The site on this DNA polymerase beta domain protein region from Geminocystaceae poses a mixed chemical problem. Exposed hydrophobic side chains on a helix lie among charged residues and beside a strand bearing acidic groups, so a binder must cover greasy surface without stranding charges away from water.

Target sequence: MSLINIDKIPQDKLEKICQKWLVKELALFGSILTNKFNENSDIDVLVTFDDSAMWSLFDIVRLKNELKNLFKQEVDLVEKSALSNPFIRYEIINNPQIIYESN

Starting binder, a 122-residue nanobody: EVQVVESGGGLVQPGGSLRLSCAASGFTFSFRYVDVGWYRQAPGNQHERVAIISSSGATYYPDSVKGRFTISRDNAKNTGYLQMNSLKSEDTAVYYCATAFLDSSGRLLDYWGQGTQVTVSS

Structure prediction before any mutation:
Amino acid sequence: MSLINIDKIPQDKLEKICQKWLVKELALFGSILTNKFNENSDIDVLVTFDDSAMWSLFDIVRLKNELKNLFKQEVDLVEKSALSNPFIRYEIINNPQIIYESN
Amino acid sequence: EVQVVESGGGLVQPGGSLRLSCAASGFTFSFRYVDVGWYRQAPGNQHERVAIISSSGATYYPDSVKGRFTISRDNAKNTGYLQMNSLKSEDTAVYYCATAFLDSSGRLLDYWGQGTQVTVSS
């Protein structure tokens, strides 16, 4: 199989997914930003929703699966507002690569 | 590791009732923070969301089962339930229990059982 290339993400499809789910910001973090990333790695994705979003956890699982289909690789989805571990929050905030941002 | 096991499926006549149970285990935190859902899949169809109960106790049902099915939970026993009344032949499907929660790192996780068969036939 294929490793995801950040530069080759289909931006029109990504925009449609993010607009559907009221995503304010979508970013990549973790191993995909390093030389350790490979075909067996999960893609770590950080999502921030617009304040008006009222998603249940099962709704957010559906978003995760849509991103998996788009990236063609397993996705670990983290919601920014749900971070409780200060070491994890600090690393994510300081090193993400933003791939979608709403106006 | 989190495990989800359904039980209570079987063969029932139209108009009958069944109660499905969803036993969950392996959480390192209280089950009260877990959302529980029931989904079903008939041959040739996609999964259909049948009932959701959130950690807050809020519930959701599609029109196809509203008034006939009731989801509930017993957090002390790490168990969810689906009471199915007034069953119809179109309710025949494999029923799956699903759980969703956020771990301590904010990661969204979901775990599904292997399913239990419900057959409504005269």

Numbering runs sequentially along each chain rather than by an antibody scheme. All structures and binding outcomes here are computed estimates, and none has been measured.

## Candidate 1

In the binder's CDR3 loop, Ser105 goes to Gly and Gly106 to Phe. Both original residues lightly brush the target around Val78 and Leu83. Predicted binding is worse than that of the starting design, which stays. No reliable pose emerges, so contacts cannot explain the loss.

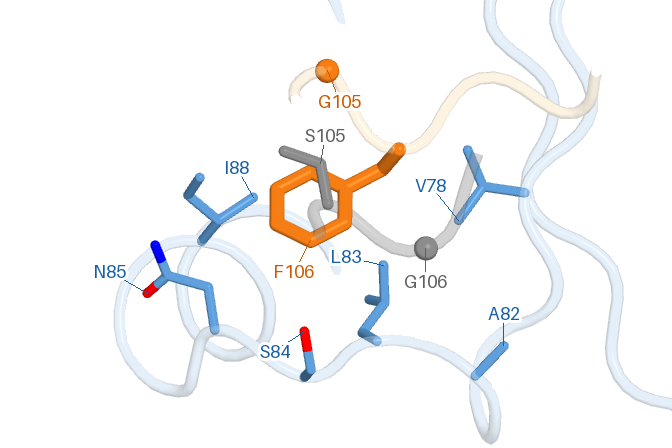
Ser105 to Gly and Gly106 to Phe near target Val78, Leu83 and Ile88, with old side chains gray, new ones orange and target residues blue. Dashes in these pictures mark polar contacts in a single prediction; the text follows the consensus of the predictions, so the two can differ.

## Candidate 2

The mutations are Leu102 to Ile and Arg107 to Gly, both in CDR3. Leu102 rests on target Leu57, while Arg107 lies against Val78 and forms salt bridges with Asp44 and Asp76. The pair appears to compromise predicted binding severely. The pose is uncertain, but losing the positive charge beside two aspartates is a plausible cause.

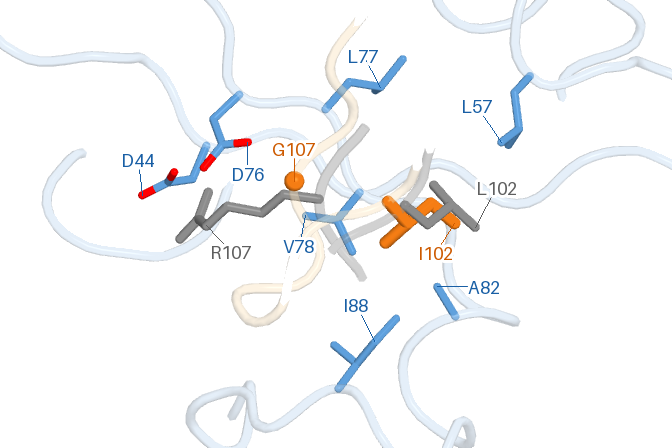
Leu102 to Ile and Arg107 to Gly, with target Asp44, Leu57 and Asp76.

## Candidate 3

CDR3 takes Ala100 to Phe and Asp110 to Ile. Ala100 sits against target Leu57 and Phe58; Asp110 touches Val61 and pairs with Lys64. Modelling suggests far poorer binding, with no dependable pose. Crowding at 100, loss of the salt bridge, or both could be responsible.

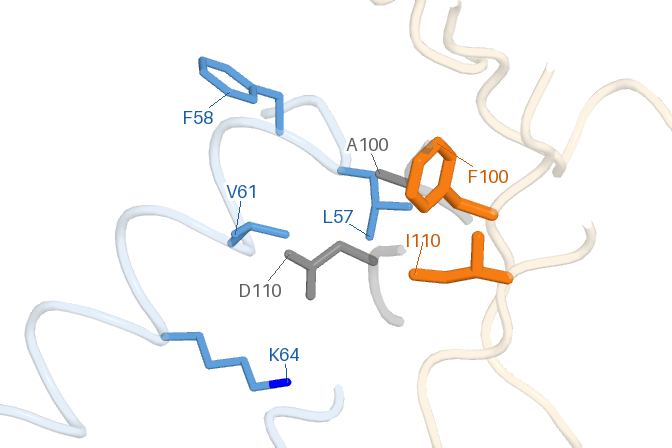
Ala100 to Phe and Asp110 to Ile, with target Leu57, Phe58, Val61 and Lys64.

## Candidate 4

Ser54 to Gln in CDR2 accompanies Ser105 to Tyr. Ser54 has no stable contact, and Ser105 grazes target Val78, Leu83 and Ile88. The variant's predicted binding surpasses that of the start, making it the best design so far.

Tyr105 settles on target Ile88, and Gln54 just reaches Ser56. Meanwhile, binder Arg107 loses both salt bridges and Ala100 its packing against target Leu57. Covering the hydrophobic Ile88 with a ring may outweigh these losses, though neither mutation is tested alone.

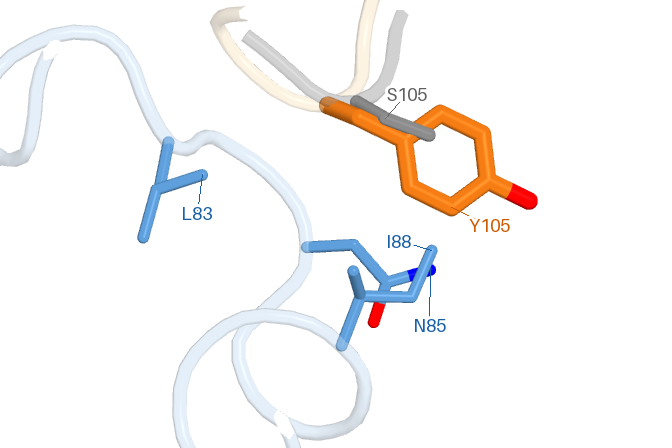
Ser105 to Tyr beside target Leu83, Asn85 and Ile88.

## Candidate 5

Val36 to Ile in CDR1 comes with Asp110 to Phe. Val36 skims target Phe58, and Asp110 engages Val61 and Lys64. The modelled complex shows impaired binding relative to the best design so far. Ile36 remains marginal, while Phe110 covers target Phe58 and Val61 but cannot pair with Lys64. The added packing probably fails to repay the salt bridge.

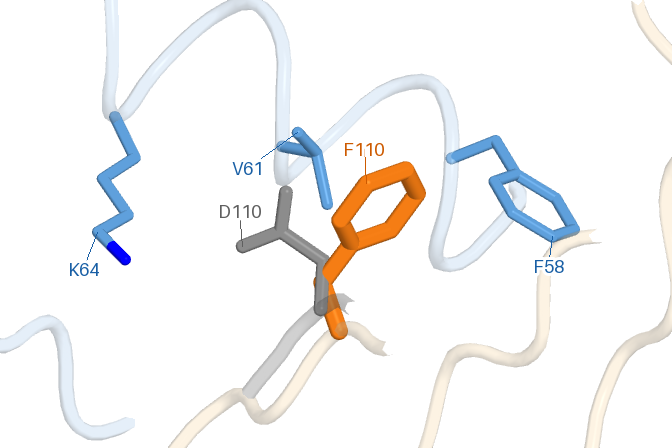
Asp110 to Phe beside target Phe58, Val61 and Lys64.

## Candidate 6

Gly37 to Tyr in CDR1 joins Ala98 to Leu in CDR3. Gly37 hardly reaches target Phe58, whereas Ala98 sits directly against it. Expected binding is far worse than that of the best design so far. No trustworthy pose results; two larger side chains may leave Phe58 too little room.

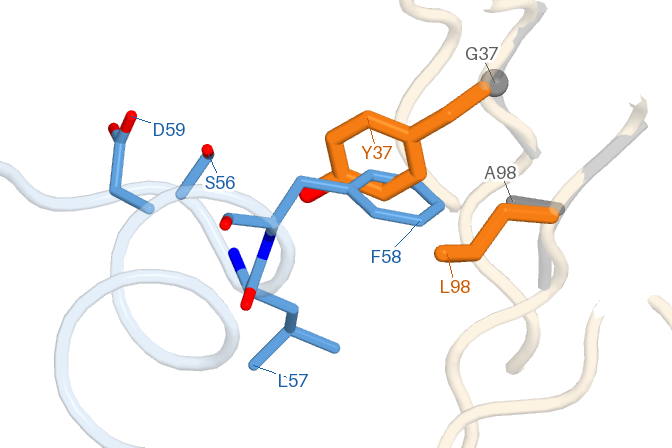
Gly37 to Tyr and Ala98 to Leu, laid onto the earlier design's pose near target Leu57 and Phe58.

## Candidate 7

Tyr60 goes to Glu in CDR2, and Arg107 to Lys. Tyr60 makes no lasting contact, and Arg107 at this stage leans on target Asp76. The pair appears to boost predicted binding, and both mutations are carried forward.

Lys107 keeps that packing and adds a salt bridge to Asp76, while binder Glu60 has no steady partner. The restored charge pair may help, but the gain cannot be assigned to lysine itself.

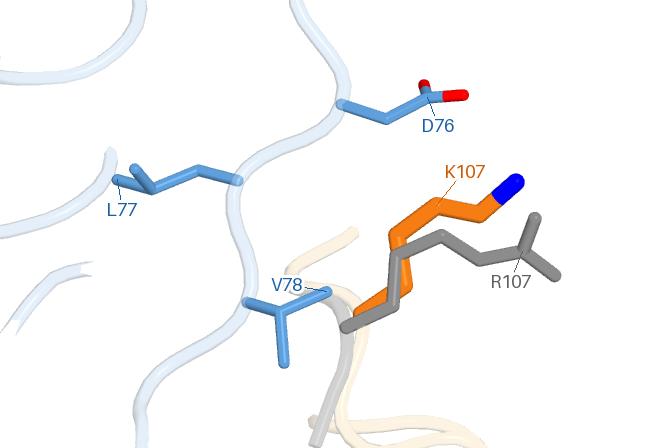
Arg107 to Lys beside target Asp76, Leu77 and Val78.

## Candidate 8

Arg32 to Ser in CDR1 accompanies Leu102 to Tyr. Arg32 has no consistent contact, and Leu102 lies on target Leu57. The calculation suggests better binding, so this becomes the best design so far.

Tyr102 retains Leu57, extends to target Glu79 and Ala82, and hydrogen-bonds to Glu79. Its hydrophobic ring and polar tip seem suited to this boundary between helix and strand. Ser32 stays off the interface, although an indirect contribution is possible.

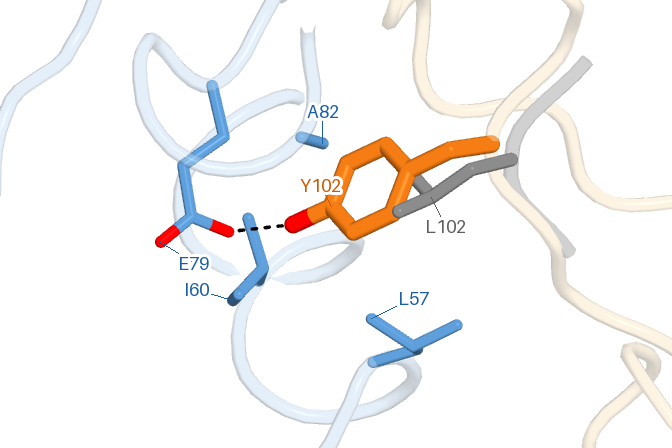
Leu102 to Tyr among target Leu57, Ile60, Glu79 and Ala82.

## Candidate 9

Asp35 to Met in CDR1 is paired with Ala98 to Phe. Both original residues contact target Phe58, and Asp35 also meets Leu57. Computed binding trails that of the best design so far by a wide margin.

The new side chains keep those contacts, but binder Ile52 and Ala100 lose Phe58. Framework Arg49 trades its salt bridge with target Asp59 for contact with that ring. The extra bulk likely distorts the pocket around Phe58.

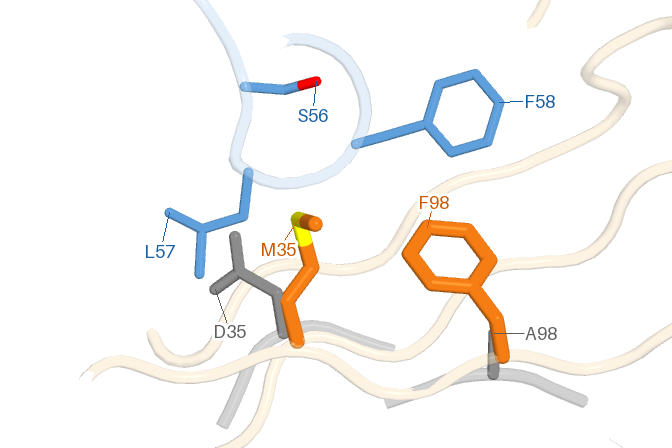
Asp35 to Met and Ala98 to Phe, with target Ser56, Leu57 and Phe58.

## Candidate 10

CDR3 takes Phe101 to Arg and Asp110 to Ala. Phe101 grazes target Leu57, and Asp110 holds Val61 and Lys64. The modelled complex shows greatly impaired binding. Arg101 remains peripheral, while Ala110 loses the salt bridge and scarcely reaches Val61. That loss probably matters, and removing the ring at 101 may add to it.

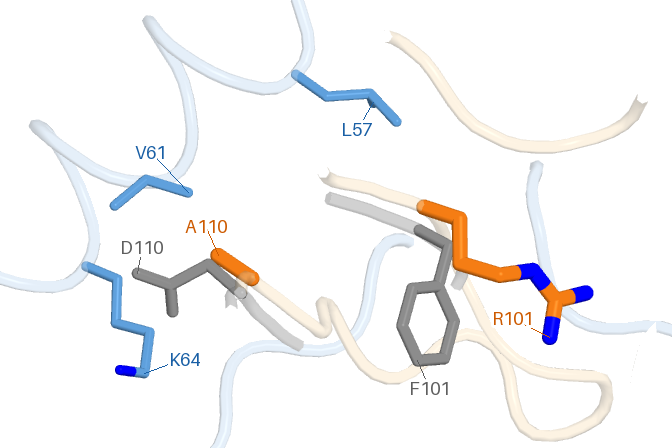
Phe101 to Arg and Asp110 to Ala, with target Leu57, Val61 and Lys64.

## Candidate 11

Gln54 goes to His and Lys107 to Asn. Gln54 brushes target Ser56, and Lys107 pairs with Asp76. Predicted binding is worse than that of the best design so far.

His54 sits more closely on Ser56, but the short, neutral Asn107 hardly meets Asp76. Binder Tyr102 shifts its hydrogen bond to the backbone of target Glu79, and Tyr105 leaves Ile88. The missing charge pair and these loop shifts are likely costs.

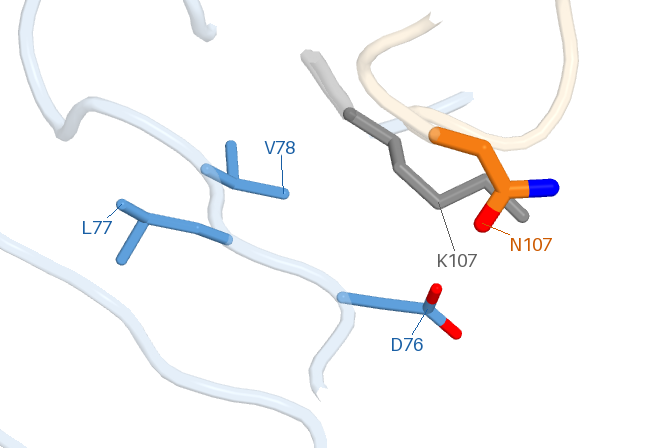
Lys107 to Asn beside target Asp76, Leu77 and Val78.

## Candidate 12

The binder's CDR1 takes Phe29 to Leu and Val36 to Ile. Phe29 has no stable contact, and Val36 skims target Phe58. The pair appears neutral for predicted binding and is not kept. Contacts are unchanged, consistent with conservative substitutions outside the core of the interface.

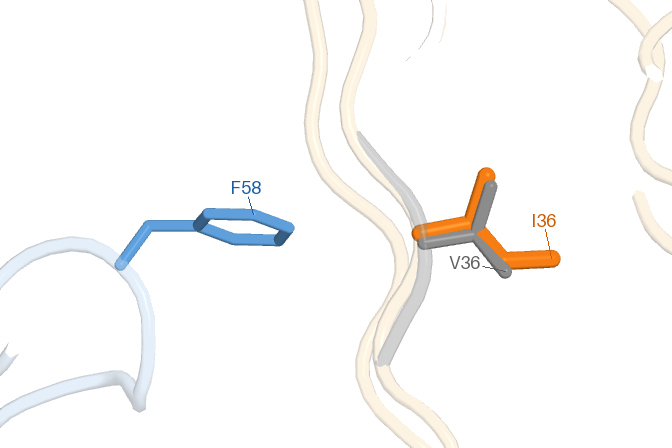
Val36 to Ile near target Phe58.

## Candidate 13

Gly37 to Thr comes with Phe101 to Ile. The original residues only graze target Phe58 and Leu57, respectively. Modelling suggests much poorer binding. Thr37 now presses on Phe58, binder Ile52 loses it, and Ile101 remains marginal. These small changes do not explain so large a drop; either beta-branched residue might disturb the binder's own structure.

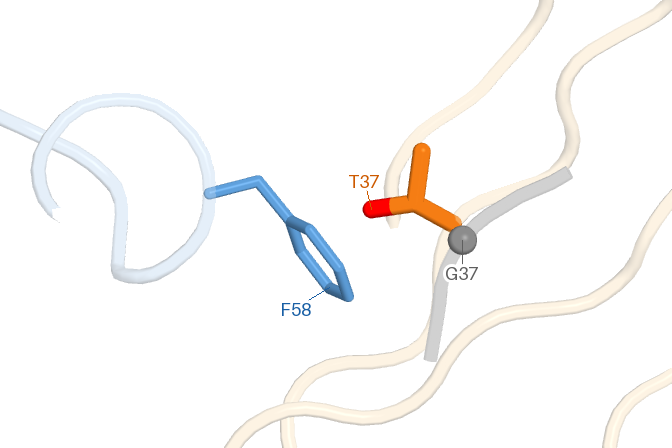
Gly37 to Thr near target Phe58.

## Candidate 14

The mutations are Asp35 to Glu and Gly106 to Glu. Asp35 contacts target Leu57 and Phe58, and Gly106 by now shares a backbone hydrogen bond with Glu79. Predicted binding falls far behind that of the best design so far.

Glu35 adds contact with target Ser56 and a hydrogen bond to the Leu57 backbone. Glu106 leaves Glu79 for target Leu83 and the backbone of Ser84 and Asn85. Binder Tyr102 and Tyr105 lose Glu79 and Ile88, respectively, suggesting that the new bonds come at the price of displacing CDR3.

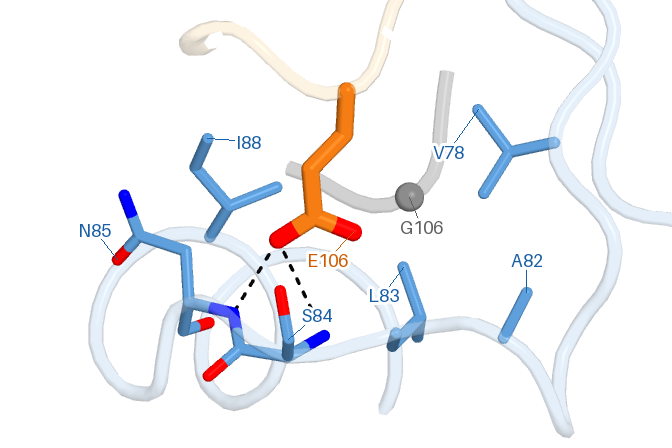
Gly106 to Glu near target Leu83, Ser84, Asn85 and Ile88.

## Candidate 15

Ala98 goes to Val and Gly106 to Ser. Ala98 abuts target Phe58, and Gly106 bonds to the Glu79 backbone. The modelled complex shows essentially unchanged binding, and neither mutation is kept. Val98 retains Phe58, while Ser106 instead touches target Leu83 and hydrogen-bonds to the Ala82 backbone. Both positions seem to accept modest growth.

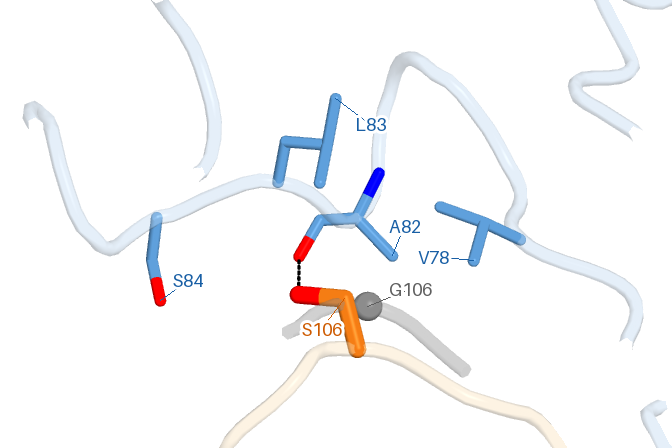
Gly106 to Ser near target Val78, Ala82 and Leu83.

## Candidate 16

CDR3 takes Thr99 to Phe and Lys107 to Trp. Thr99 skims target Phe58, and Lys107 pairs with Asp76. Expected binding is worse than that of the best design so far.

Phe99 stays marginal, while Trp107 spreads over target Phe29, Asp44, Asp76, Leu77 and Val78. The salt bridge disappears, as does binder Gly106's bond to Glu79. Broader contact apparently cannot replace these polar links.

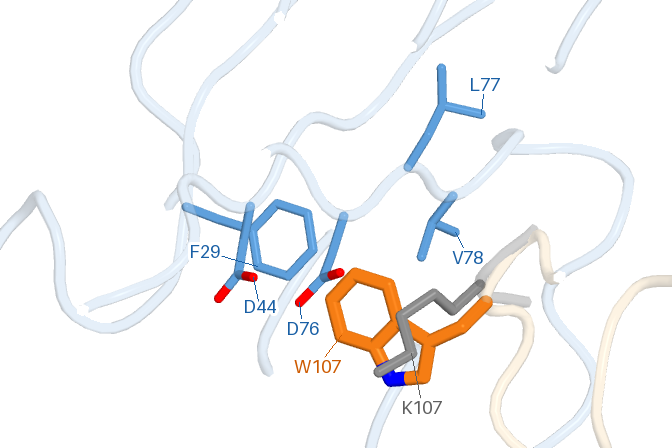
Lys107 to Trp among target Phe29, Asp44, Asp76, Leu77 and Val78.

## Candidate 17

Val36 to Ile accompanies Leu108 to Tyr in CDR3. Val36 grazes target Phe58; Leu108 nestles among Leu57, Ile60 and Val61 and shares a backbone hydrogen bond with Leu77. The pair appears to weaken predicted binding sharply.

Tyr108 keeps the backbone bond but leaves Val61 and reaches target Glu79, against which binder Tyr102 no longer packs. Ile36 changes little, so the likely problem is a ring that fits this aliphatic patch poorly, despite new hydrogen bonds to target Glu79 and Lys64.

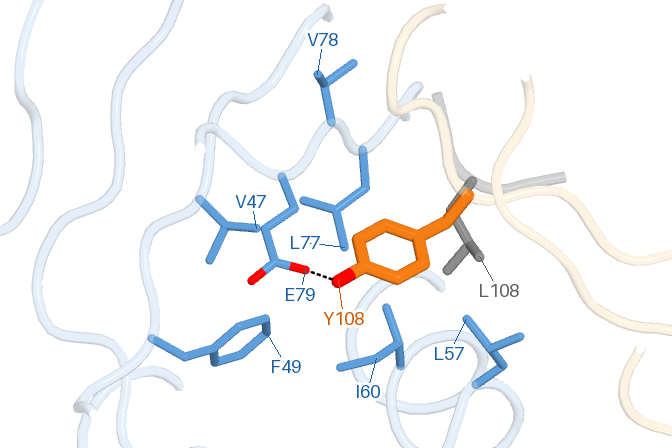
Leu108 to Tyr among target Leu57, Ile60, Leu77 and Glu79.

## Candidate 18

Val36 to Ile is now paired with Lys107 to Arg. Val36 brushes target Phe58, and Lys107 forms its salt bridge with Asp76. The calculation suggests about the same binding, and the best design so far stays.

Ile36 remains peripheral, and Arg107 lies on Asp76 and Val78 without a salt bridge. Binder Asp35 loses Phe58, and Gly106 its bond to Glu79. A long cation near Asp76 may matter more than one exact pairing.

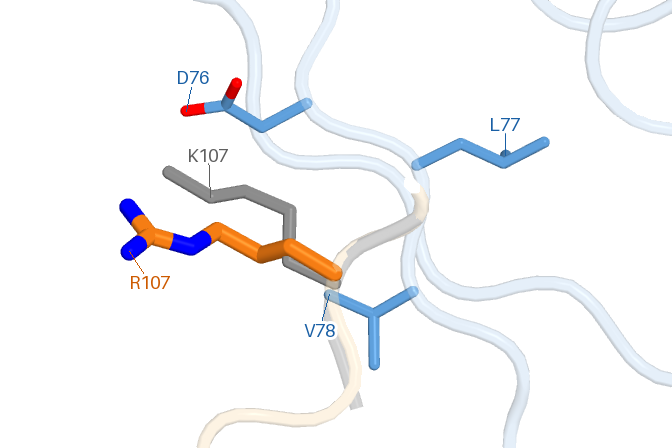
Lys107 to Arg beside target Asp76, Leu77 and Val78.

## Candidate 19

Gly37 goes to Leu and Phe101 to Tyr. The original residues lightly touch target Phe58 and Leu57, respectively. Predicted binding resembles that of the best design so far, which is retained.

Leu37 meets Phe58 as binder Ile52 loses it, and Tyr101 still grazes Leu57. The same exchange occurs in candidate 13, so that loss more plausibly reflects threonine's particular chemistry or the missing aromatic ring at 101.

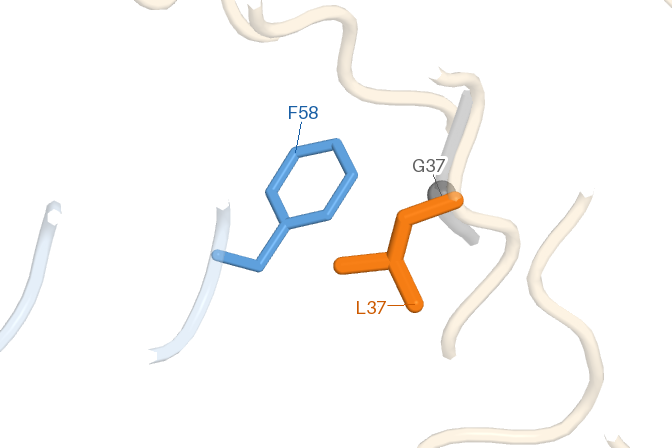
Gly37 to Leu near target Phe58.

## What the target wants

The best design overall is candidate 8, predicted to bind far better than the start, with a confidently modelled interface. It carries Arg32 to Ser, Ser54 to Gln, Tyr60 to Glu, Leu102 to Tyr, Ser105 to Tyr and Arg107 to Lys.

Final sequence: EVQVVESGGGLVQPGGSLRLSCAASGFTFSFSYVDVGWYRQAPGNQHERVAIIQSSGATEYPDSVKGRFTISRDNAKNTGYLQMNSLKSEDTAVYYCATAFYDSYGKLLDYWGQGTQVTVSS

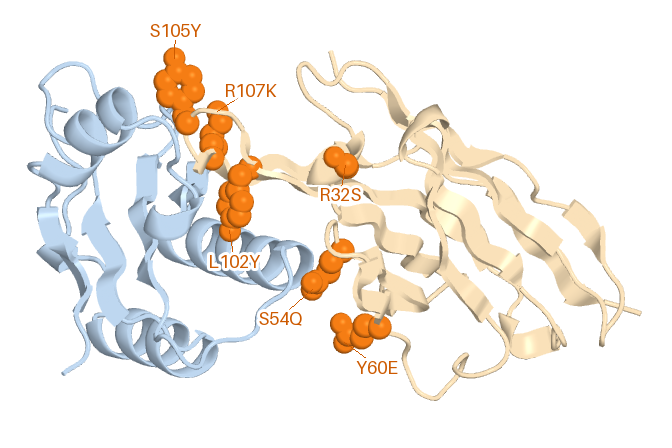
The whole final complex, with the target pale blue, the binder pale orange and side chains that differ from the start as orange spheres.

Because mutations come in pairs, preferences at single positions are inferences. On the target helix, the predictions favor a pocket for Phe58 built from binder Asp35, Ile52 and small residues at 98 and 100, with Leu108 covering target Leu57, Ile60 and Val61. Salt bridges flank this core, from binder Arg49 to Asp59 and from binder Asp110 to Lys64.

Along the target strand, they favor Lys or Arg at binder position 107 beside Asp76, Gly or Ser at 106, and backbone pairing from 108 to Leu77. Tyrosine suits position 102, where it spans target Leu57 and Glu79, and position 105, where it covers Ile88. An aromatic residue at 101 also seems preferred, despite its slight contact.

The predictions disfavor bulky residues at 98, 100 or 106, tyrosine at 108, and removal of the charge at 107 or 110. Added contact tends to be a poor trade when it displaces the residues already fitted around the helix and strand.